The target is a rhodanese domain-containing protein with the sequence: MGFLDFIFGTKKRQVQDFLDNGAVVLDVRTQREWDKGHIENSKHIPLDDLHNHVNELKQMNKPFVVCCESGIRSAKAAKFLNLNNIEATNGGGWVGLSKKL

The starting binder is a nanobody (VHH), numbered sequentially rather than by an antibody scheme: QVQLVESGGRLVQTGGSLRLSCAASGDVKNIKRLGWFRQAPGKEREFVAAILLRIGIIYYADSVAGRFTISRDNAKNTVALQMNSLKPEDTAIYYCAASKGDTITAEFDYWGQGTQVTVSS

Predicted complex (target, then binder):
């Protein structure tokens, strides 16, 4: 059991580690996108409105796996949340993420 | 064989809300999707909403997106349709449907008898 295997295993499993710790899936797509289809039980806050929800998300006291259509918006959202002391990771596109759940 | 029994249809006013329920029984282990269709008088049956059970994807027809919510209770093998902001054009017989196919494009294999929803102006 080598040190490198431990380090690479941890990096490959960041999304899974978040999910194992009870992470909430946060979908940051537009309302129109979300209304047409989404992951069951996901939380929805469009990226452009996310700054208005920081206190709400802090009070949930949960880690977040953030998703969008392709991963670009969710990367930006995850960075914003971490800068606000909310534990978040980029989960990528919502369809691909649904297959990991 | 899978049996689907709908309930909850009734007369409601425009702007009102209604919750439909569907109980699935029989050989349910092969069911991969549950959903709702509707048929208004003189029109073809149209898709309303569905959930892919394994991966948890929920999807809706454009005509109901944002107003209707599909949900499930795995312990009771039930699926529900919460209908809000109802309009007269939502008047239809609503059918529960089940599919053995695990894709959005697969056909639905099993159908309930339907429940009547009437939205008055």
């Amino acid at each position: 059991m080598g040190f490198l295997d431990f380090i690479f295993g941890t990096k490959k499993r960041q999304v899974q580690d978040f999910l194992d710790n009870g992470a909430v899936v946060l979908d940051v797509r537009t309302q129109r996108e979300w209304d047409k289809g989404h992951i069951e039980n996901s939380k929805h806050i469009p990226l452009d409105d996310l700054h208005n929800h920081v206190n709400e998300l802090k009070q949930m006291n949960k880690p977040f796996v953030v998703c969008c259509e392709s991963g670009i918006r969710s990367a930006k959202a995850a960075k914003f949340l971490n800068l606000n002391n909310i534990e978040a990771t980029n989960g990528g596109g919502w369809v691909g993420l649904s297959k990991k759940l | 064989q899978v049996q689907l029994v709908e309930s909850g249809g009734r007369l409601v006013q425009t702007g009102g809300s209604l919750r439909l329920s569907c109980a699935a029984s029989g050989d349910v282990k092969n069911i991969k999707r549950l959903g709702w269709f509707r048929q208004a008088p003189g029109k073809e049956r149209e898709f309303v909403a569905a959930i892919l059970l394994r991966i948890g994807i929920i999807y809706y027809a454009d005509s109901v997106a944002g107003r209707f919510t599909i949900s499930r209770d795995n312990a009771k093998n039930t699926v529900a349709l919460q209908m809000n902001s109802l309009k007269p054009e939502d008047t239809a017989i609503y059918y529960c449907a089940a599919s053995k196919g695990d894709t959005i494009t697969a056909e639905f294999d099993y159908w309930g008898q339907g429940t009547q929803v009437t939205v008055s102006s």

All structures and effects on binding described here are computed, and none has been measured.

The first mutant combines Lys29Ser in the binder's CDR1 with Ile55Phe and Ile57Leu in CDR2, and it comes out behind the starting sequence in the prediction. Originally, Lys29 has no lasting contact with the target, Ile55 only grazes target Ser98, and Ile57 rests against the helical target residues Trp94 and Ser98. The mutant cannot be placed reliably on the target, so its contacts are unknown, and no single substitution can be blamed. The starting design remains the parent sequence, the best so far and the basis for comparison.

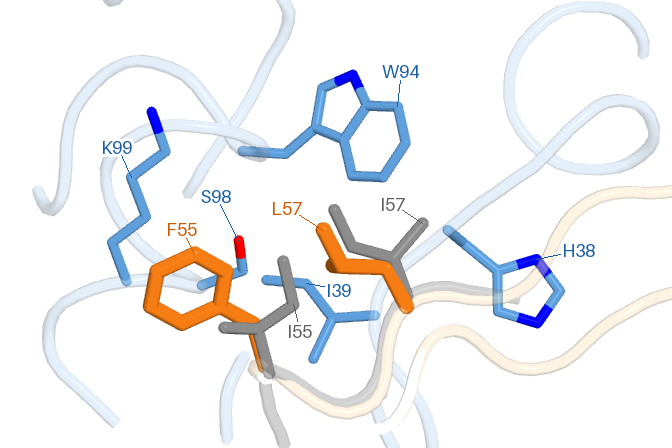
Ile57Leu and Ile55Phe are overlaid on the parent pose, with old side chains in gray, new ones in orange, and target residues, including Trp94, Ser98 and Lys99, in blue. Throughout, dashed lines are the polar contacts of just the one model drawn; the text goes by what most predictions agree on, which may be fewer bonds.

Gly56Leu, Ile58Glu and Tyr59Thr, all in CDR2, are together predicted to impair binding. In the parent sequence, Gly56 and Ile58 form main-chain hydrogen bonds with target Glu40 and His38, respectively, while Tyr59 lightly brushes target Lys36 and Gly37. No dependable pose emerges for the mutant. Because the Ile58 side chain also lies against Glu40, a glutamate here may replace useful packing with repulsion between like charges.

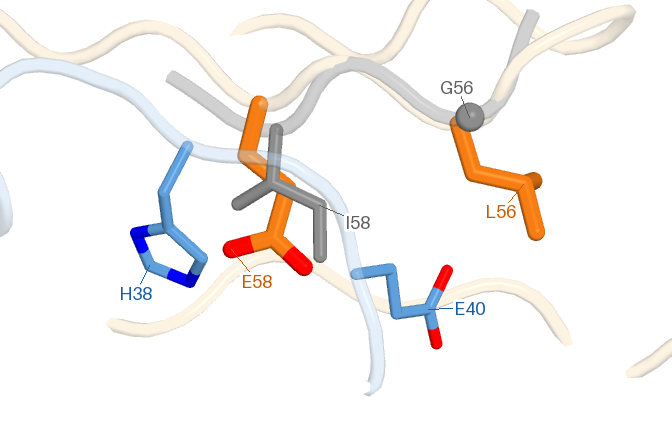
Ile58Glu and Gly56Leu are shown with target His38 and Glu40.

With Tyr59Asn alone, the modelled interaction gets weaker. The marginal contacts of the tyrosine with target Lys36 and Gly37 hardly explain this, and the mutant's binding mode is uncertain. One possibility is that the large aromatic ring supports the surrounding binder structure in a way that a short amide cannot.

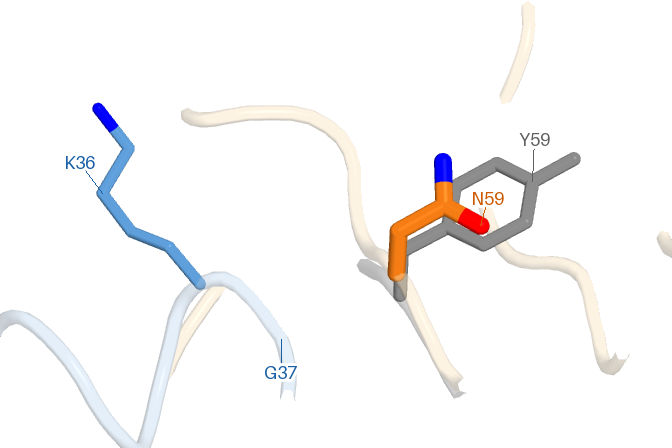
Tyr59Asn appears beside target Lys36 and Gly37.

A mutant carrying Arg33Thr and Leu34Met in CDR1 and Ile57Leu in CDR2 outperforms the parent sequence in silico. Neither CDR1 position engages the target steadily, before or after. Leu57 keeps the contacts with target Trp94 and Ser98 and also reaches target Ile39, while binder Tyr59 now settles against target Trp94 and binder Ala65 against target Lys36. Leucine branches one carbon farther from the backbone than isoleucine, which may fit better between the target's strand and helix, although the CDR1 substitutions could contribute indirectly. All three enter the parent sequence.

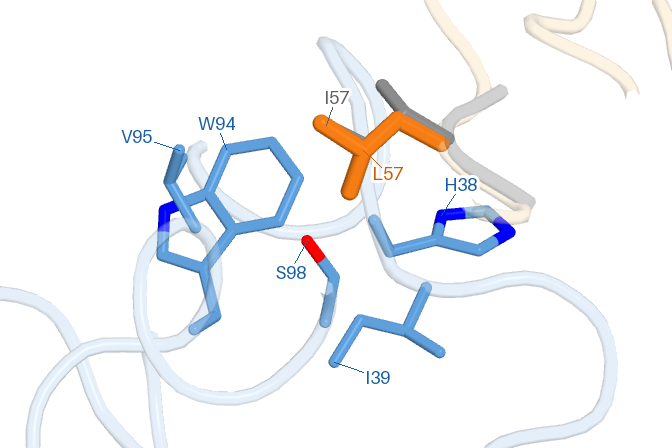
Ile57Leu is shown among target His38, Ile39, Trp94, Val95 and Ser98.

The CDR2 combination of Ile51Tyr, Gly56Tyr and Ile58Thr underperforms this new parent sequence in silico. Tyr51 lies against target Glu40, as Ile51 does, and adds a hydrogen bond to it. Positions 56 and 58 keep their main-chain bonds, and Thr58 gains a hydrogen bond to the backbone of target His38 but gives up the packing against Glu40. Meanwhile, Arg72 in the binder's framework exchanges its packing and salt bridge with Glu40 for a hydrogen bond involving the backbone. The added polar contacts apparently do not repay the losses around this glutamate.

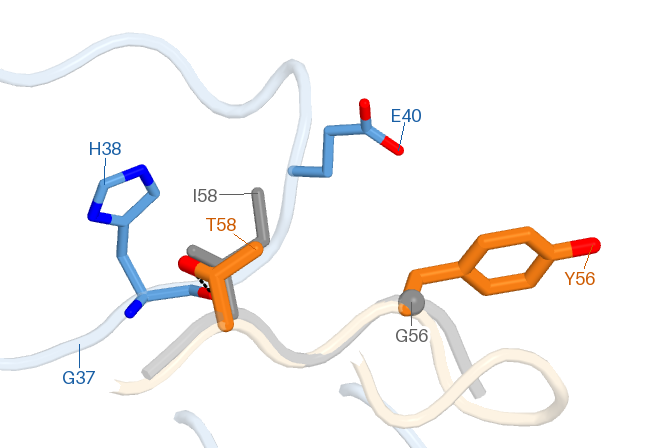
Ile58Thr and Gly56Tyr are drawn with target Gly37, His38 and Glu40.

Ile58Pro is predicted to impair binding severely. Isoleucine here pairs its backbone with that of target His38 and leans on Glu40, whereas the proline mutant has no well-defined pose. Proline lacks an amide hydrogen and restricts backbone geometry, so it is probably ill suited to pairing with the edge of a target strand.

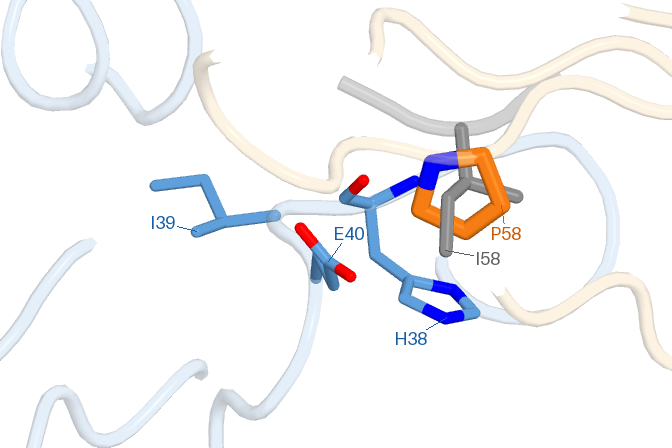
Ile58Pro is superimposed on the parent pose beside target His38, Ile39 and Glu40.

At the neighboring binder position, Leu57Trp comes out far behind in the prediction. Leucine fits against target Ile39, Trp94 and Ser98, but no trustworthy arrangement is found with tryptophan. Both residues are hydrophobic, which suggests that the rigid indole is simply too large for the space.

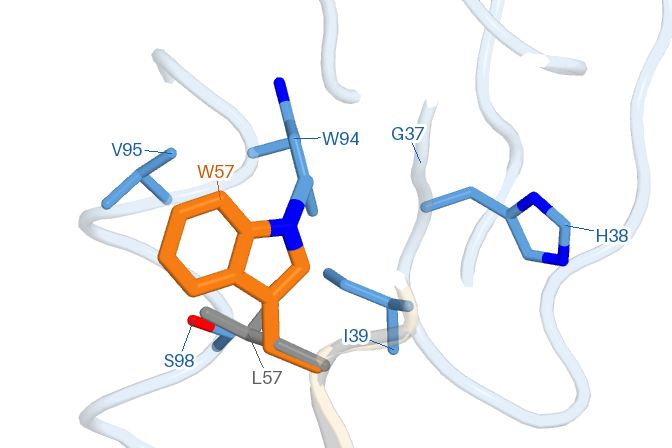
Leu57Trp is shown with target residues including Ile39, Trp94 and Ser98.

When Ile51Leu, Ile58Trp and Tyr59Glu are introduced together, the modelled interaction gets much weaker. The two parent isoleucines both touch target Glu40, and Tyr59 meets target Trp94; the mutant's contacts cannot be assigned. Excess bulk at position 58 and a charge in place of the ring at 59 are both plausible causes, though this mutant isolates neither.

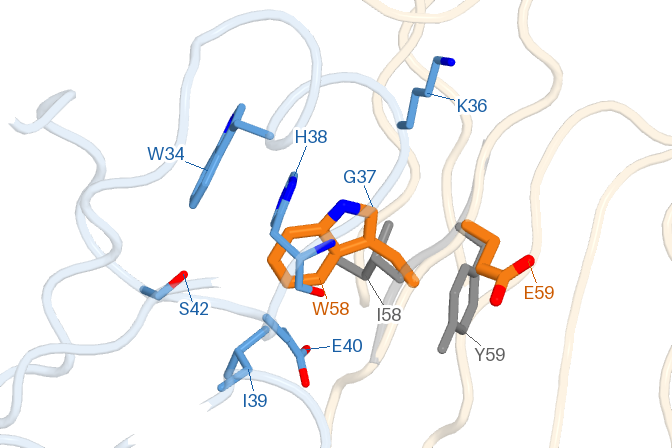
Ile58Trp and Tyr59Glu are overlaid on the parent pose near target residues including Lys36, His38 and Glu40.

The next mutant, with Ile51Arg, Leu57Val and Tyr59Asn, underperforms by a wide margin in silico. It alters the binder side chains that meet target Glu40 (position 51), Ile39 and Ser98 (57), and Trp94 (57 and 59), and its own placement is unresolved. Valine and asparagine are smaller than the residues they replace and may leave Trp94 poorly covered, but the arginine could matter as much.

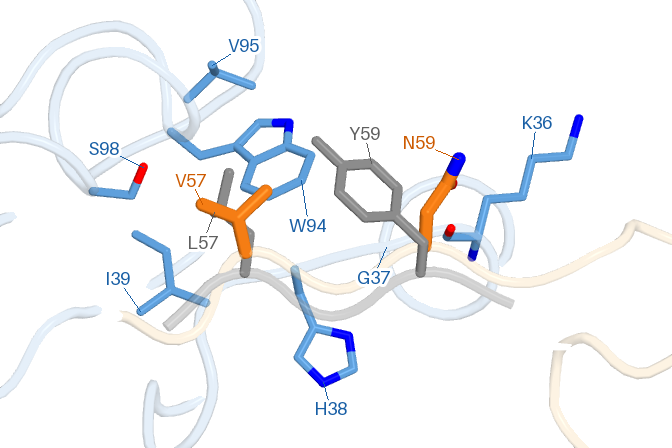
Leu57Val and Tyr59Asn appear with target residues including Ile39, Trp94 and Ser98.

On its own, Ile51Arg is predicted to impair binding greatly. A positive charge might seem a natural partner for target Glu40, against which the isoleucine rests, yet no reliable complex results. Binder Arg72 already forms a salt bridge with that glutamate, so a second arginine may crowd the site while removing a compact nonpolar contact.

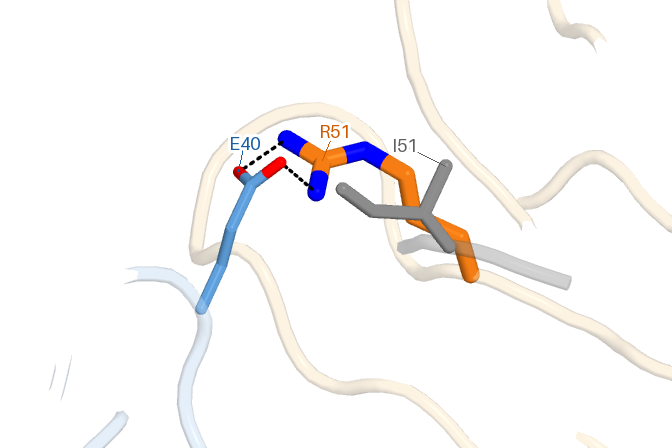
Ile51Arg is shown next to target Glu40.

Gly56Leu, Leu57Val and Tyr59Phe together put the mutant far behind in the prediction. In the parent sequence, these positions supply the main-chain bond to target Glu40 and the packing around target Trp94, and whether any of this survives is unclear. All three new residues are nonpolar, so hydrophobic character alone appears insufficient. The flexibility of glycine, the reach of leucine or the hydroxyl of tyrosine could each be what is missed.

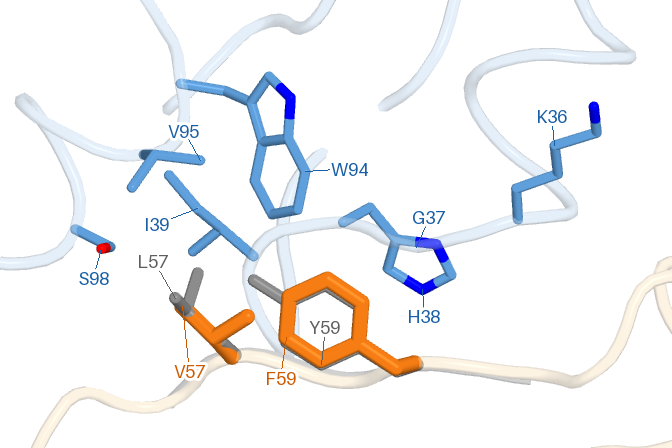
Leu57Val and Tyr59Phe are drawn with target residues including Ile39, Trp94 and Ser98.

With the single substitution Ile55Phe, the modelled interaction gets much stronger. Where isoleucine only skims target Ser98, phenylalanine lies against Lys99 in the same helical region. A flat aromatic ring can pack along the methylene groups of a lysine, and its longer reach probably turns a marginal position into a productive one. The same substitution is present in the first mutant, which shows that an unfavorable combination can contain a change that is useful in another setting. Phe55 joins the parent sequence.

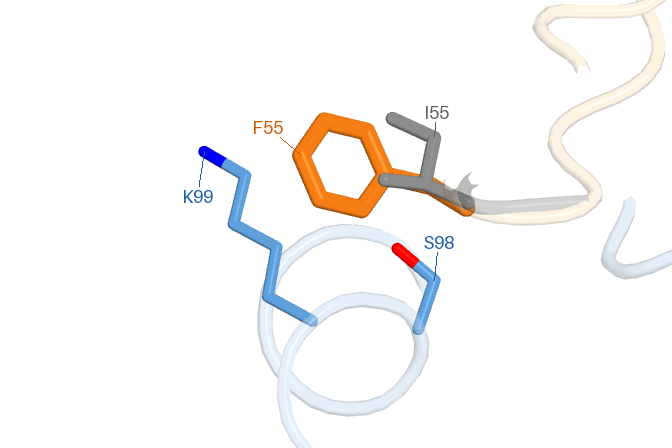
Ile55Phe is shown beside target Ser98 and Lys99.

A mutant bearing Phe55Leu, Gly56Asn and Ile58Ser falls far behind the updated parent sequence in the prediction. Beforehand, Phe55 contacts target Lys99, Gly56 bonds to the backbone of target Glu40, and Ile58 pairs with target His38 while touching both His38 and Glu40. The mutant adopts no convincing pose, perhaps because it sheds nonpolar surface against both the helix and the strand.

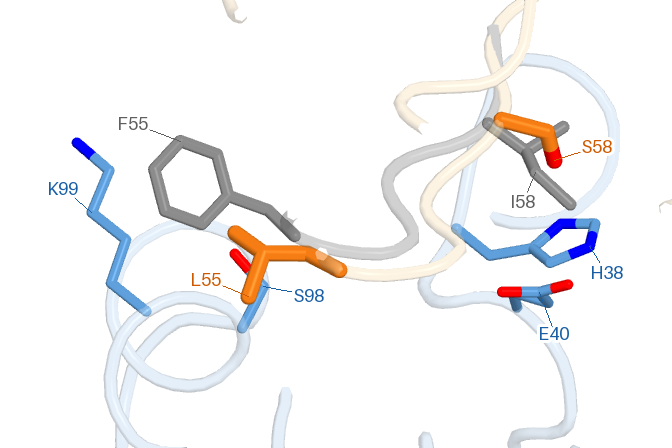
Ile58Ser and Phe55Leu are superimposed on the parent pose with target His38, Glu40, Ser98 and Lys99.

In CDR3, Ile104Arg is predicted to impair binding sharply. Ile104 has no persistent contact with the target, and the mutant cannot be positioned with confidence, so the contacts offer no explanation. An indirect effect on the nanobody's own conformation is possible.

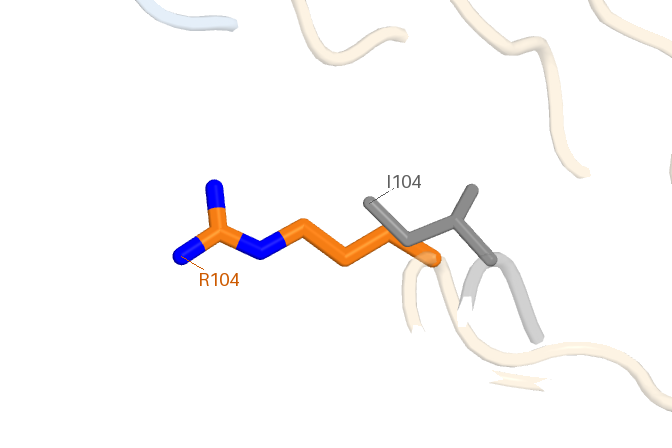
Ile104Arg is shown with no target residue near enough to draw.

Ile51Pro, Ile58Arg and Tyr59Ile jointly make the modelled interaction far weaker. They replace both binder isoleucines that contact target Glu40, along with the ring that meets target Trp94, and no clear pose remains. Proline may distort the binder's backbone, but the three effects cannot be separated.

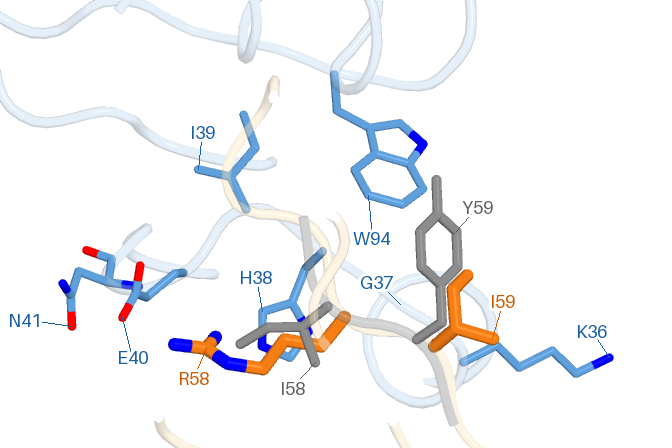
Tyr59Ile and Ile58Arg are overlaid on the parent pose near target residues including His38, Glu40 and Trp94.

Gly56Asp, in CDR2, underperforms heavily in silico. Glycine forms a main-chain hydrogen bond with target Glu40, and the aspartate mutant has no settled binding mode. Tyrosine at this position keeps that bond in an earlier mutant, so the mere presence of a side chain seems an incomplete explanation. Aspartate may be disfavored because it brings a negative charge close to the glutamate.

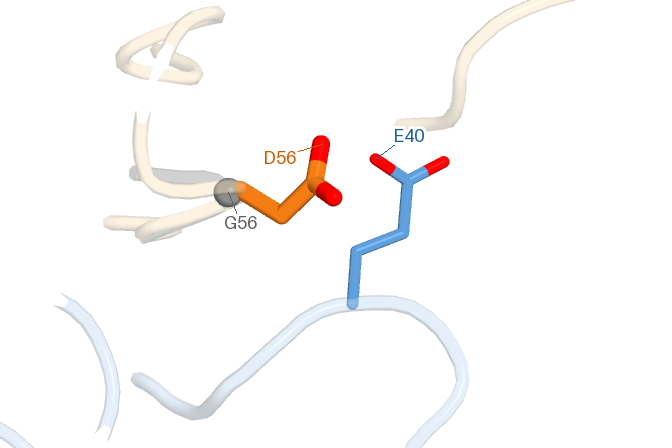
Gly56Asp appears next to target Glu40.

Gly101Arg, in CDR3, comes out ahead in the prediction. Neither glycine nor arginine makes a sustained contact with the target, so the gain cannot be traced to the interface. The substitution may influence the shape of the loop or act through the binder's overall charge. Arg101 is carried forward in the parent sequence.

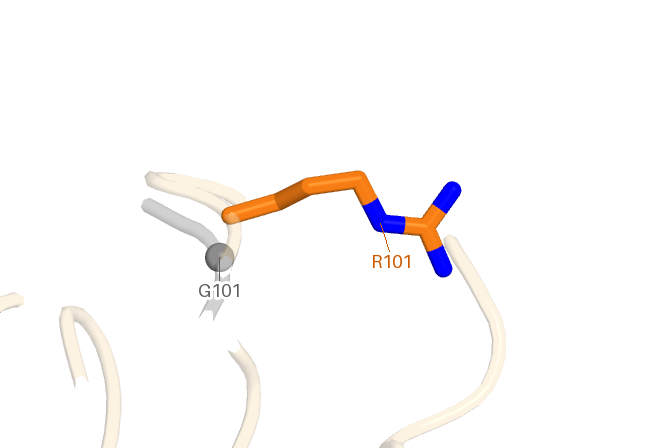
Gly101Arg is shown with no target residue close enough to include.

Tyr59Glu is predicted to impair binding markedly. Tyrosine rests against target Trp94, whereas glutamate only brushes target Lys36 and Gly37, and binder Tyr60 also loses its packing against Lys36. A smaller, charged side chain seems a poor replacement for the ring, even with a lysine nearby.

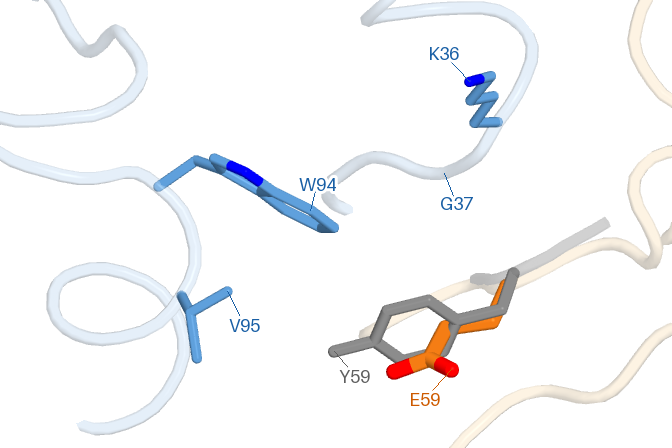
Tyr59Glu is drawn with target Lys36, Gly37, Trp94 and Val95.

The mutant with Ile51Ala, Phe55Pro and Ile58Gly comes out far behind in the prediction. Its pose is uncertain, but it removes both isoleucines that meet target Glu40 and the ring that meets target Lys99, so lost packing is a likely cause.

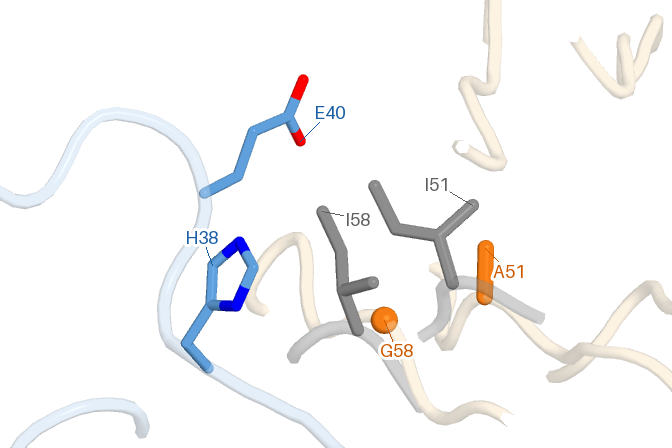
Ile58Gly and Ile51Ala are shown with target His38 and Glu40.

The best design carries Arg33Thr, Leu34Met, Ile55Phe, Ile57Leu and Gly101Arg, has a confidently modelled interface, and far outperforms the start in silico: QVQLVESGGRLVQTGGSLRLSCAASGDVKNIKTMGWFRQAPGKEREFVAAILLRFGLIYYADSVAGRFTISRDNAKNTVALQMNSLKPEDTAIYYCAASKRDTITAEFDYWGQGTQVTVSS

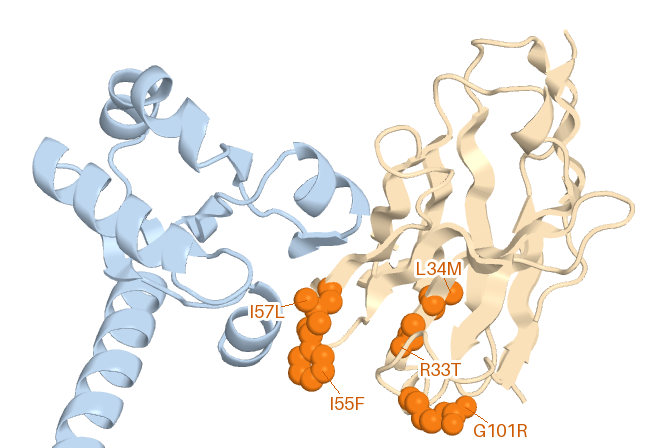
The final complex is shown with the target in pale blue, the binder in pale orange and the substituted side chains as orange spheres.

The predictions favor a binder whose Gly56, Ile58 and Tyr60 pair through their backbones with target Glu40, His38 and Lys36. Against the target's helix, they favor an aromatic Phe55 on Lys99, a medium-sized Leu57 on Trp94, Val95 and Ser98, and Tyr59 on Trp94. Target Glu40 is best met by nonpolar Ile51 and Ile58 and a salt bridge from Arg72, while binder Asp62 forms a salt bridge with target Lys36 and binder Ala65 touches target Asp35 and Lys36. The predictions disfavor proline at binder position 58, tryptophan at 57, arginine at 51 or 104, aspartate at 56, and short polar or acidic residues at 59.